User: The target is the flagellar FliJ protein from Hypericibacter: MSALDQLVRLHRWRLEEERRKMAELQRLAERLTDQIKTLDESLEREAVAVKENKTLEMARAFAAFADLARLRREKLARSQTDVNLRIEQARESVLETYRELEKYEQAHKTREDRKQADIRRRERIREDEIGMDLHRRRR

The starting nanobody, numbered sequentially along its chain, is: EVQLVESGGGLVQAGGSLRLFCAASGFTLSTYAMAWLRQAPGKRREWVALIDEYGDAAYADSVKDRFTISRDNAKNTVSLQMNSLKPEDTAIYFCARFMDIAAGLWGQGTQVTVSS

Modelled complex:
Amino acid sequence: MSALDQLVRLHRWRLEEERRKMAELQRLAERLTDQIKTLDESLEREAVAVKENKTLEMARAFAAFADLARLRREKLARSQTDVNLRIEQARESVLETYRELEKYEQAHKTREDRKQADIRRRERIREDEIGMDLHRRRR
Amino acid sequence: EVQLVESGGGLVQAGGSLRLFCAASGFTLSTYAMAWLRQAPGKRREWVALIDEYGDAAYADSVKDRFTISRDNAKNTVSLQMNSLKPEDTAIYFCARFMDIAAGLWGQGTQVTVSS
């Protein structure tokens, strides 16, 4: 097993690992989006309920609920920004690993093409020797 | 069916403490914001505390720093720890899902009486 074979295998493994990390981040981003949607829907439902019962105490209770929802939404938004940044970093890492893999795969192909050309050249030399032996026997 | 049963009330001297419990049945408490309300004789029902689905709490100004709302999703209960009780805290205390307060859907309540 050549050094180029080992480098190709290493970079394929790294690419798979990086793709796995990116998929985890993408699933997390989806969950954060769903959580924000659920939070917004809950706040909307409670806003409608308060409209139908306009007491001072219900206004105070809703204001407290809305403030908790706002704070949580800010936390989810910050997490969303962080996860999106990590996805971008992971995407760049995947692209870089892909480029390195392409480089080593091309070097490996070039080496294999040279090796096969050498084998064919050596086979032609051996075939020429056999032909010369046969020719010699006509005498 | 959805049911809420409050307990833990009683008579206590000013400065004392009580812990109220709210047991939920017929629904999974963990997915709902929950609240405590109270109604004193001759007064309108007022909001006391709420706890959202995530465990974050908010309080009416009159009870802030004295009362603590908490939830135990495994036991399907909400509790209200009441410290430094004042005669003004005398009331029937009710538990409700926050979404149900406007519709008037709460438990039967538990009496808290604070003597001076």
């Amino acid at each position: 097993m050549s050094a180029l074979d080992q480098l190709v295998r290493l970079h394929r493994w790294r690419l798979e690992e990086e793709r796995r990390k990116m998929a985890e981040l993408q699933r997390l981003a989806e969950r954060l989006t769903d959580q924000i949607k659920t939070l917004d829907e809950s706040l909307e439902r409670e806003a409608v309920a308060v409209k139908e019962n306009k007491t001072l105490e219900m206004a105070r209770a809703f204001a407290a609920f809305a403030d908790l929802a706002r704070l949580r939404r800010e936390k989810l938004a910050r997490s969303q920004t962080d996860v999106n940044l990590r996805i971008e970093q992971a995407r760049e890492s995947v692209l870089e690993t892909y480029r390195e893999l392409e480089k080593y795969e091309q070097a490996h192909k070039t080496r294999e093409d040279r090796k096969q050309a050498d084998i064919r050249r050596r086979e032609r030399i051996r075939e020429d020797e056999i032909g010369m032996d046969l020719h010699r026997r006509r005498r | 069916e959805v049911q809420l049963v409050e307990s833990g009330g009683g008579l206590v001297q000013a400065g004392g403490s009580l812990r109220l419990f709210c047991a939920a049945s017929g629904f999974t408490l963990s997915t709902y914001a929950m609240a405590w309300l109270r109604q004193a004789p001759g007064k309108r029902r007022e909001w006391v505390a709420l706890i959202d689905e995530y465990g974050d709490a908010a309080y009416a100004d009159s009870v802030k720093d004295r009362f603590t709302i908490s939830r135990d999703n495994a036991k399907n209960t909400v509790s209200l720890q009441m410290n430094s009780l004042k005669p003004e805290d005398t009331a029937i205390y009710f538990c409700a899902r926050f979404m149900d307060i406007a519709a008037g859907l709460w438990g039967q309540g538990t009496q808290v009486t604070v003597s001076s």

Reply: All structures and outcomes here are computed, with each mutation's effect inferred from a predicted complex and not from measurement.

User: The nanobody's Phe98, in CDR3, rests against the target's Glu46, Ala61, Phe62 and Phe65. What does Phe98Leu do?

Reply: The candidate ranks higher and becomes the reference. Leucine keeps the contacts with target Glu46 and Phe65, and the nanobody's Leu50 now reaches target Ala61. A smaller hydrophobic side chain may let the surfaces settle together.

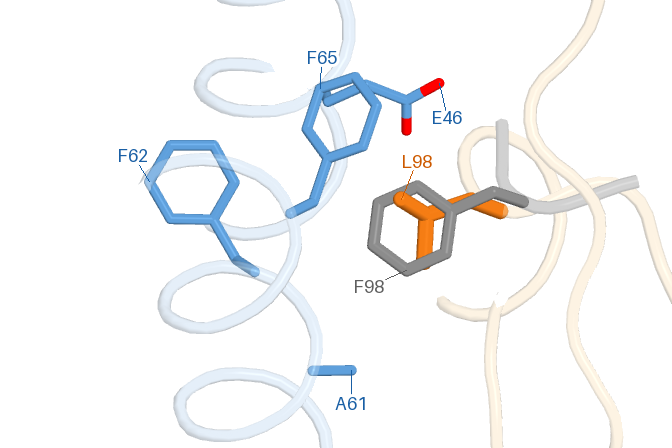
Phe98Leu beside target Glu46, Ala61, Phe62 and Phe65, with the old side chain gray, the new one orange and the target's residues blue. These views use one predicted model apiece and draw its polar contacts as dashes; the description keeps to bonds found in a majority of the models.

User: Asp52, in CDR2, lies against target Phe65 and Leu68. What about Asp52Thr?

Reply: The ranking hardly moves, so Asp52 stays. Threonine touches the same two residues, suggesting that the charge is not essential.

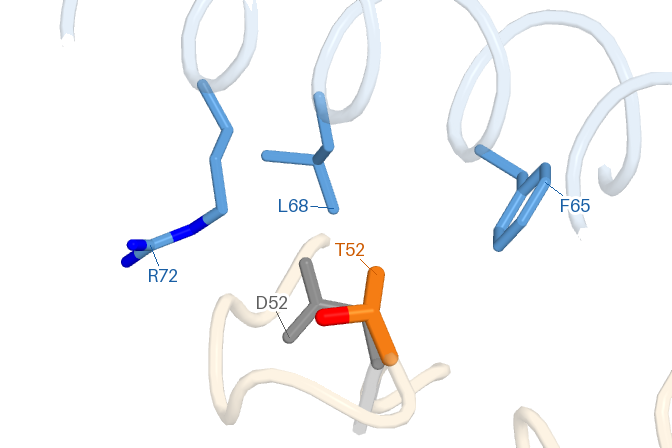
Asp52Thr with target Phe65, Leu68 and Arg72.

User: Tyr54 in CDR2 meets target Leu39 and Arg72, while Met99 in CDR3 makes a backbone hydrogen bond to target Glu46. How do Tyr54Trp and Met99Gly fare together?

Reply: They are predicted to improve binding, and both enter the reference. Each position keeps its contacts. The nanobody's Leu37, Arg45 and Ile101 now engage target Glu57, Arg45 through a salt bridge, while its Leu50 loses target Ala61 and its Asp52 loses target Leu68. The binder seems to shift, but this candidate cannot show which mutation is responsible.

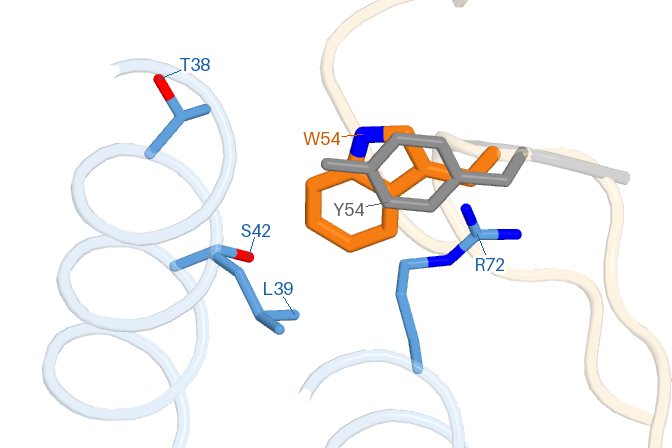
Tyr54Trp with target Thr38, Leu39, Ser42 and Arg72.

User: Leu98 now touches target Glu46, Ala61 and Phe65. What happens with Leu98Ile?

Reply: It ranks far lower, and no reliable binding arrangement emerges. Isoleucine is the same size but branches closer to the backbone, so shape probably matters here. Leucine stays.

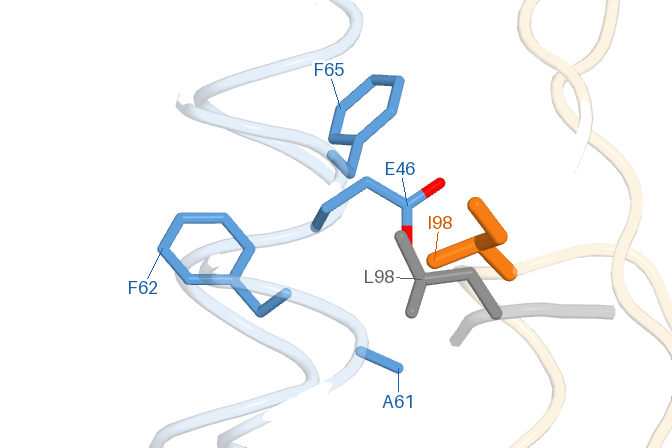
Leu98Ile with target Glu46, Ala61, Phe62 and Phe65.

User: And Gly99Val, where the glycine's backbone hydrogen-bonds to target Glu46?

Reply: Predicted binding is impaired, so glycine is kept. Valine retains the bond and adds contact with target Arg45 and Glu46, but the nanobody's Leu37 and Ile101 come away from target Glu57. Its bulk may nudge the binder out of place.

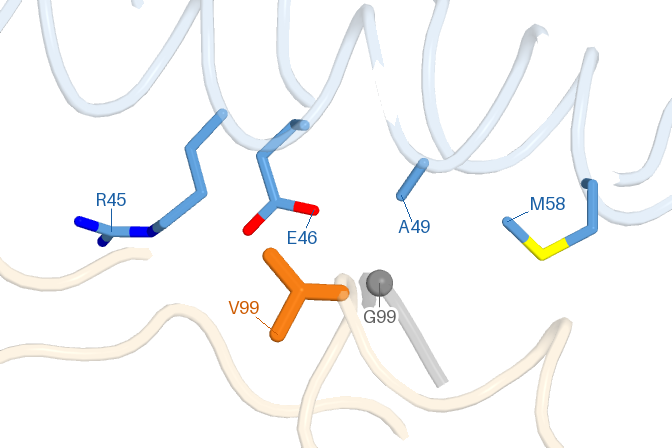
Gly99Val with target Arg45, Glu46, Ala49 and Met58.

User: Thr31, in CDR1, only grazes target Arg45. What does Thr31Gly do?

Reply: It makes no real difference, and the reference stands. Glycine is just as peripheral, so the side chain seems to contribute little.

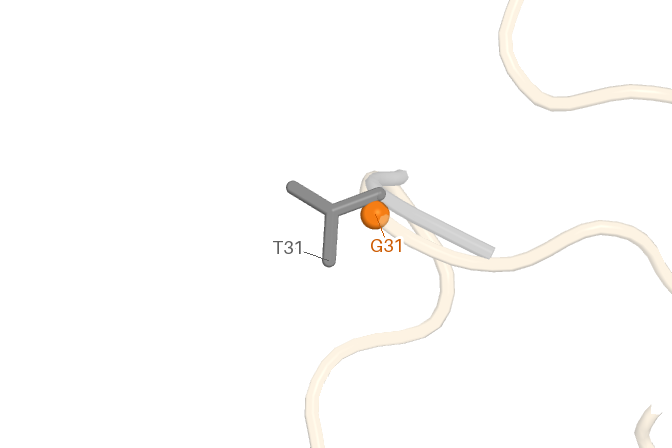
Thr31Gly, with no target residue close enough to be drawn.

User: Ala58, in CDR2, sits against target Leu68. How does Ala58Val fare?

Reply: This candidate ranks far lower and is dropped. The complex cannot be modelled with confidence, perhaps because Leu68 leaves no room for two more methyl groups.

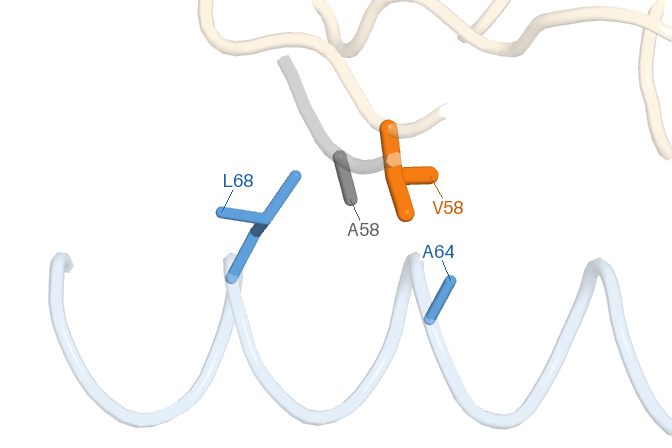
Ala58Val with target Ala64 and Leu68.

User: What about Leu98Ala, at the leucine touching target Glu46, Ala61 and Phe65?

Reply: A large loss of binding is predicted, with no dependable placement on the target. Alanine is probably too short to fill the space, and leucine remains.

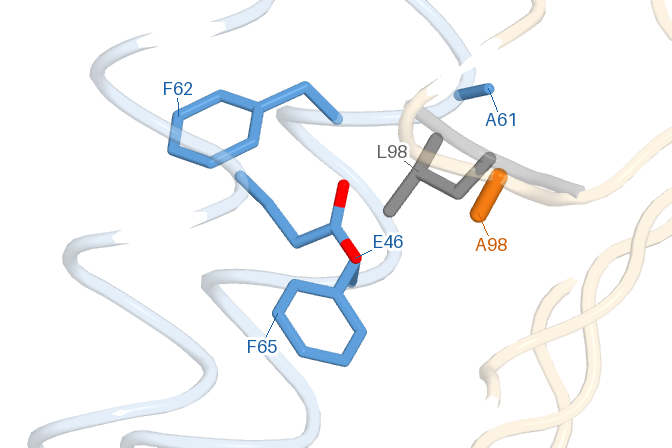
Leu98Ala laid onto the reference pose, with target Glu46, Ala61, Phe62 and Phe65.

User: Ala33 in CDR1 contacts target Phe65, and Ala103 in CDR3 brushes target Asn53. What follows from Ala33Trp with Ala103His?

Reply: The pair ranks far lower, leaving the reference unchanged. The binder's position becomes uncertain. Tryptophan could crowd Phe65, but the histidine may also be responsible.

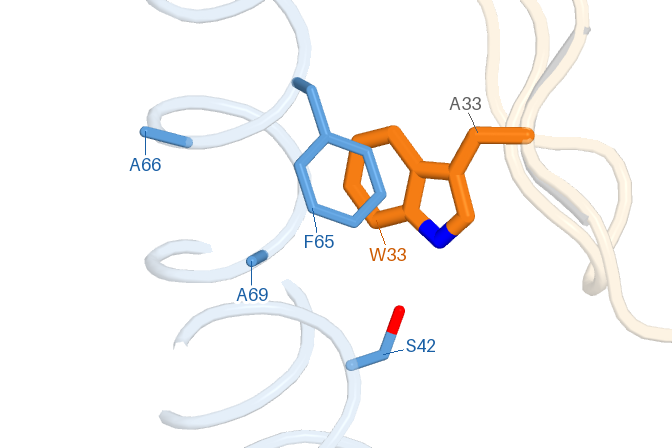
Ala33Trp laid onto the reference pose, with target Ser42, Phe65, Ala66 and Ala69.

User: Ala57, in CDR2, has only slight contact with target Leu68. What does Ala57Val do?

Reply: Predicted binding is essentially unchanged, so alanine stays. Valine also just skims Leu68, and seems to have room that its neighbour at position 58 lacks.

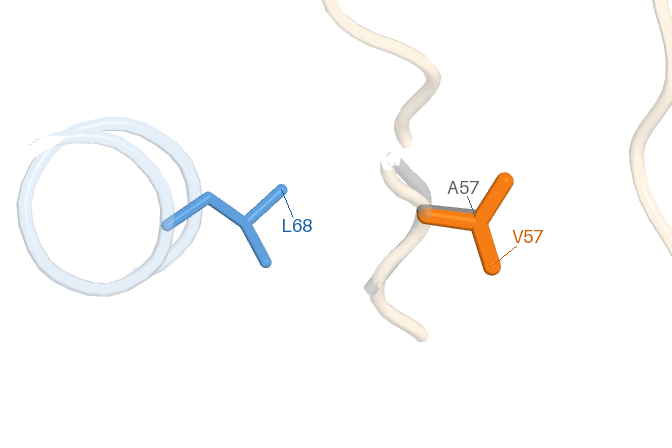
Ala57Val with target Leu68.

User: Thr31 grazes target Arg45, and Ala102 in CDR3 lies against target Asn53 and Met58. How does Thr31Gly fare with Ala102Gly?

Reply: The candidate ranks higher, and both glycines join the reference. Gly31 remains peripheral, while Gly102 only lightly touches target Asn53, Thr55 and Met58. Since Thr31Gly alone was neutral, Ala102Gly is the likelier cause. The contacts don't explain the gain, though glycine may let the loop bend more comfortably.

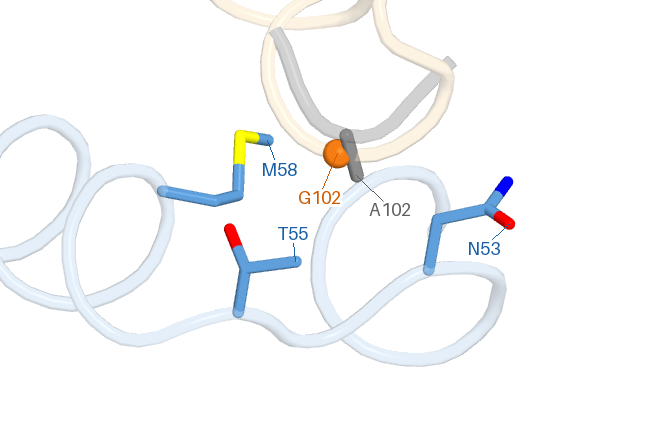
Ala102Gly with target Asn53, Thr55 and Met58.

User: Asp56 in CDR2 touches target Leu68 and forms a salt bridge with target Arg72. Ile101 in CDR3 meets target Glu57 and Met58. What about Asp56Leu with Ile101Tyr?

Reply: They are predicted to impair binding greatly, and neither is kept. Leucine still touches Leu68 but cannot form the salt bridge. Tyrosine adds contact with target Ala61 and hydrogen bonds to the backbone of Glu57 and Met58, while the nanobody's Trp47 loses target Arg60. Either the lost charge pair or the bulkier ring could be the cause.

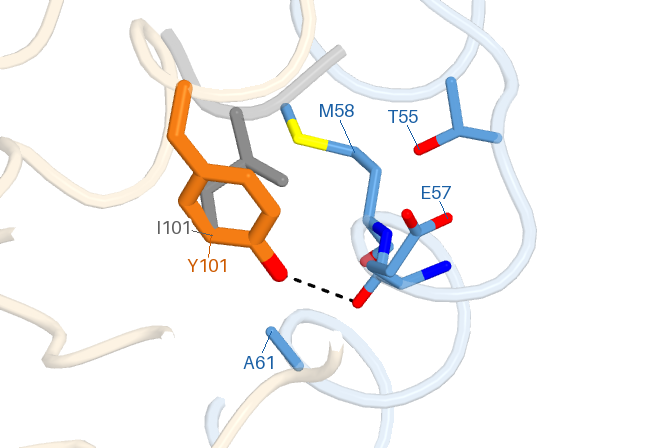
Ile101Tyr with target Thr55, Glu57, Met58 and Ala61.

User: Ala33 contacts target Phe65, and Ala57 skims target Leu68. What happens with Ala33Val and Ala57Phe?

Reply: The result ranks lower, so both alanines remain. The two positions keep their contacts, and the nanobody's Leu50 regains target Ala61. Crowding at Phe65 is plausible, but the contacts show no clear cause and neither mutation is tested alone.

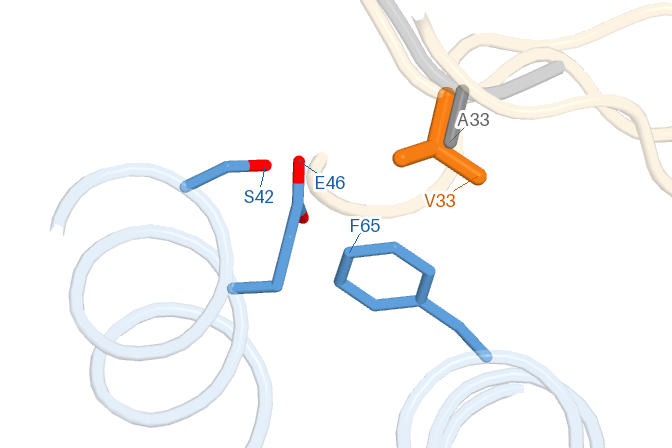
Ala33Val with target Ser42, Glu46 and Phe65.

User: How about Ala57Phe with Leu98Lys? The alanine skims target Leu68, and the leucine touches target Glu46, Ala61 and Phe65.

Reply: This pair ranks far lower, yields no trustworthy complex and is set aside. Lysine would bring a charge into a largely hydrophobic spot, even with Glu46 nearby, although the phenylalanine may contribute too.

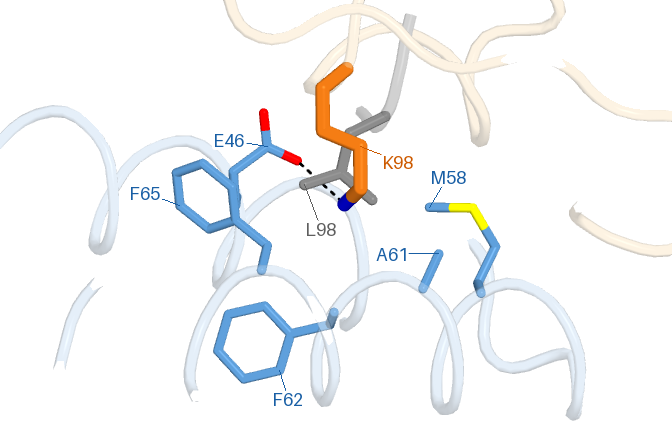
Leu98Lys with target Glu46, Met58, Ala61, Phe62 and Phe65.

User: Leu50 in CDR2 rests on target Ala64 and Phe65, and Gly102 brushes target Asn53, Thr55 and Met58. What do Leu50His and Gly102Arg do?

Reply: Predicted binding falls sharply, and the reference holds. No convincing arrangement is found. Histidine puts a polar ring against a hydrophobic patch, and arginine may crowd the target's loop; either could account for it.

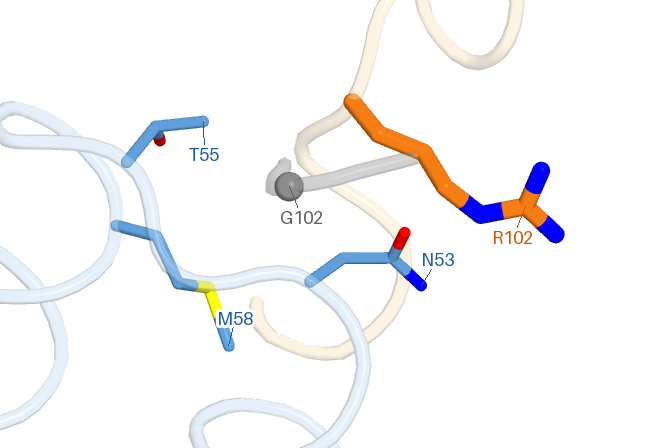
Gly102Arg laid onto the reference pose, with target Asn53, Thr55 and Met58.

User: Gly31 grazes target Arg45, and Trp54 meets target Leu39 and Arg72. What about restoring the starting residues with Gly31Thr and Trp54Tyr?

Reply: The candidate ranks about level with the reference, which is retained. Both positions keep their contacts, so either aromatic ring seems to serve at 54. This suggests that Met99Gly and Ala102Gly drove the earlier paired gains.

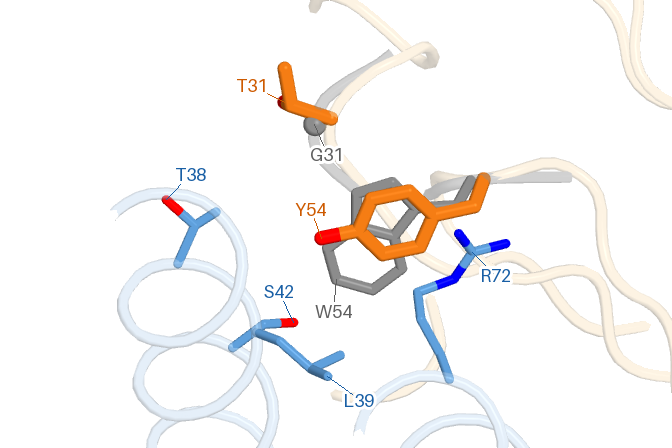
Trp54Tyr, made together with Gly31Thr, with target Thr38, Leu39, Ser42 and Arg72.

User: Which design comes out on top overall?

Reply: The one carrying Thr31Gly, Tyr54Trp, Phe98Leu, Met99Gly and Ala102Gly. It ranks far higher than the start, though its predicted interface is only moderately confident.

Its sequence is: EVQLVESGGGLVQAGGSLRLFCAASGFTLSGYAMAWLRQAPGKRREWVALIDEWGDAAYADSVKDRFTISRDNAKNTVSLQMNSLKPEDTAIYFCARLGDIGAGLWGQGTQVTVSS

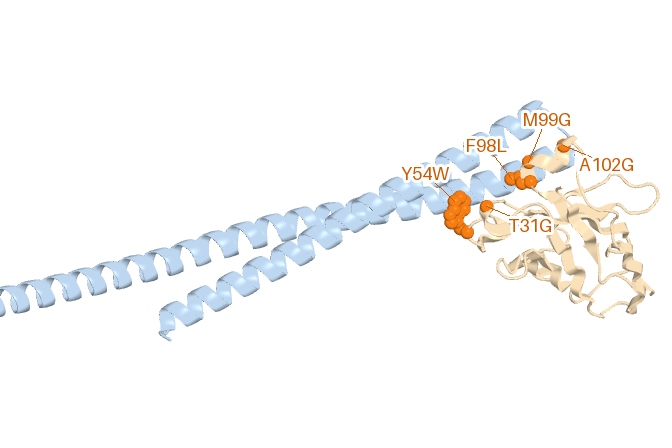
The whole final complex, with the target pale blue, the nanobody pale orange and the side chains that differ from the start as orange spheres.

User: What does this target want from a binder?

Reply: The predictions favor a close fit to the hydrophobic helical face formed by target Ala61, Ala64, Phe65 and Leu68. On the nanobody, that means leucine at 98, preferred over phenylalanine, isoleucine and alanine, and a small residue at 58. Ala33 and Leu50 also cover this face and look worth keeping, though they change only in paired mutations. In CDR3, the predictions favor glycine at 99, whose backbone bonds to target Glu46, and probably at 102, beside the target's loop.

Around that core, the model places an aromatic residue at 54 against target Leu39 and Arg72, Trp47 against target Arg60, Ala61 and Ala64, and Ile101 against target Glu57 and Met58. Salt bridges join the nanobody's Asp56 to target Arg72, its Glu53 to target Arg45, and its Arg45 to target Glu57, although none is tested alone.

Positions 31, 52 and 57 tolerate modest changes. The predictions argue against branching near the backbone at 58, 98 and 99, against leaving the space at 98 unfilled and, less certainly, against bulky or polar additions to the hydrophobic core.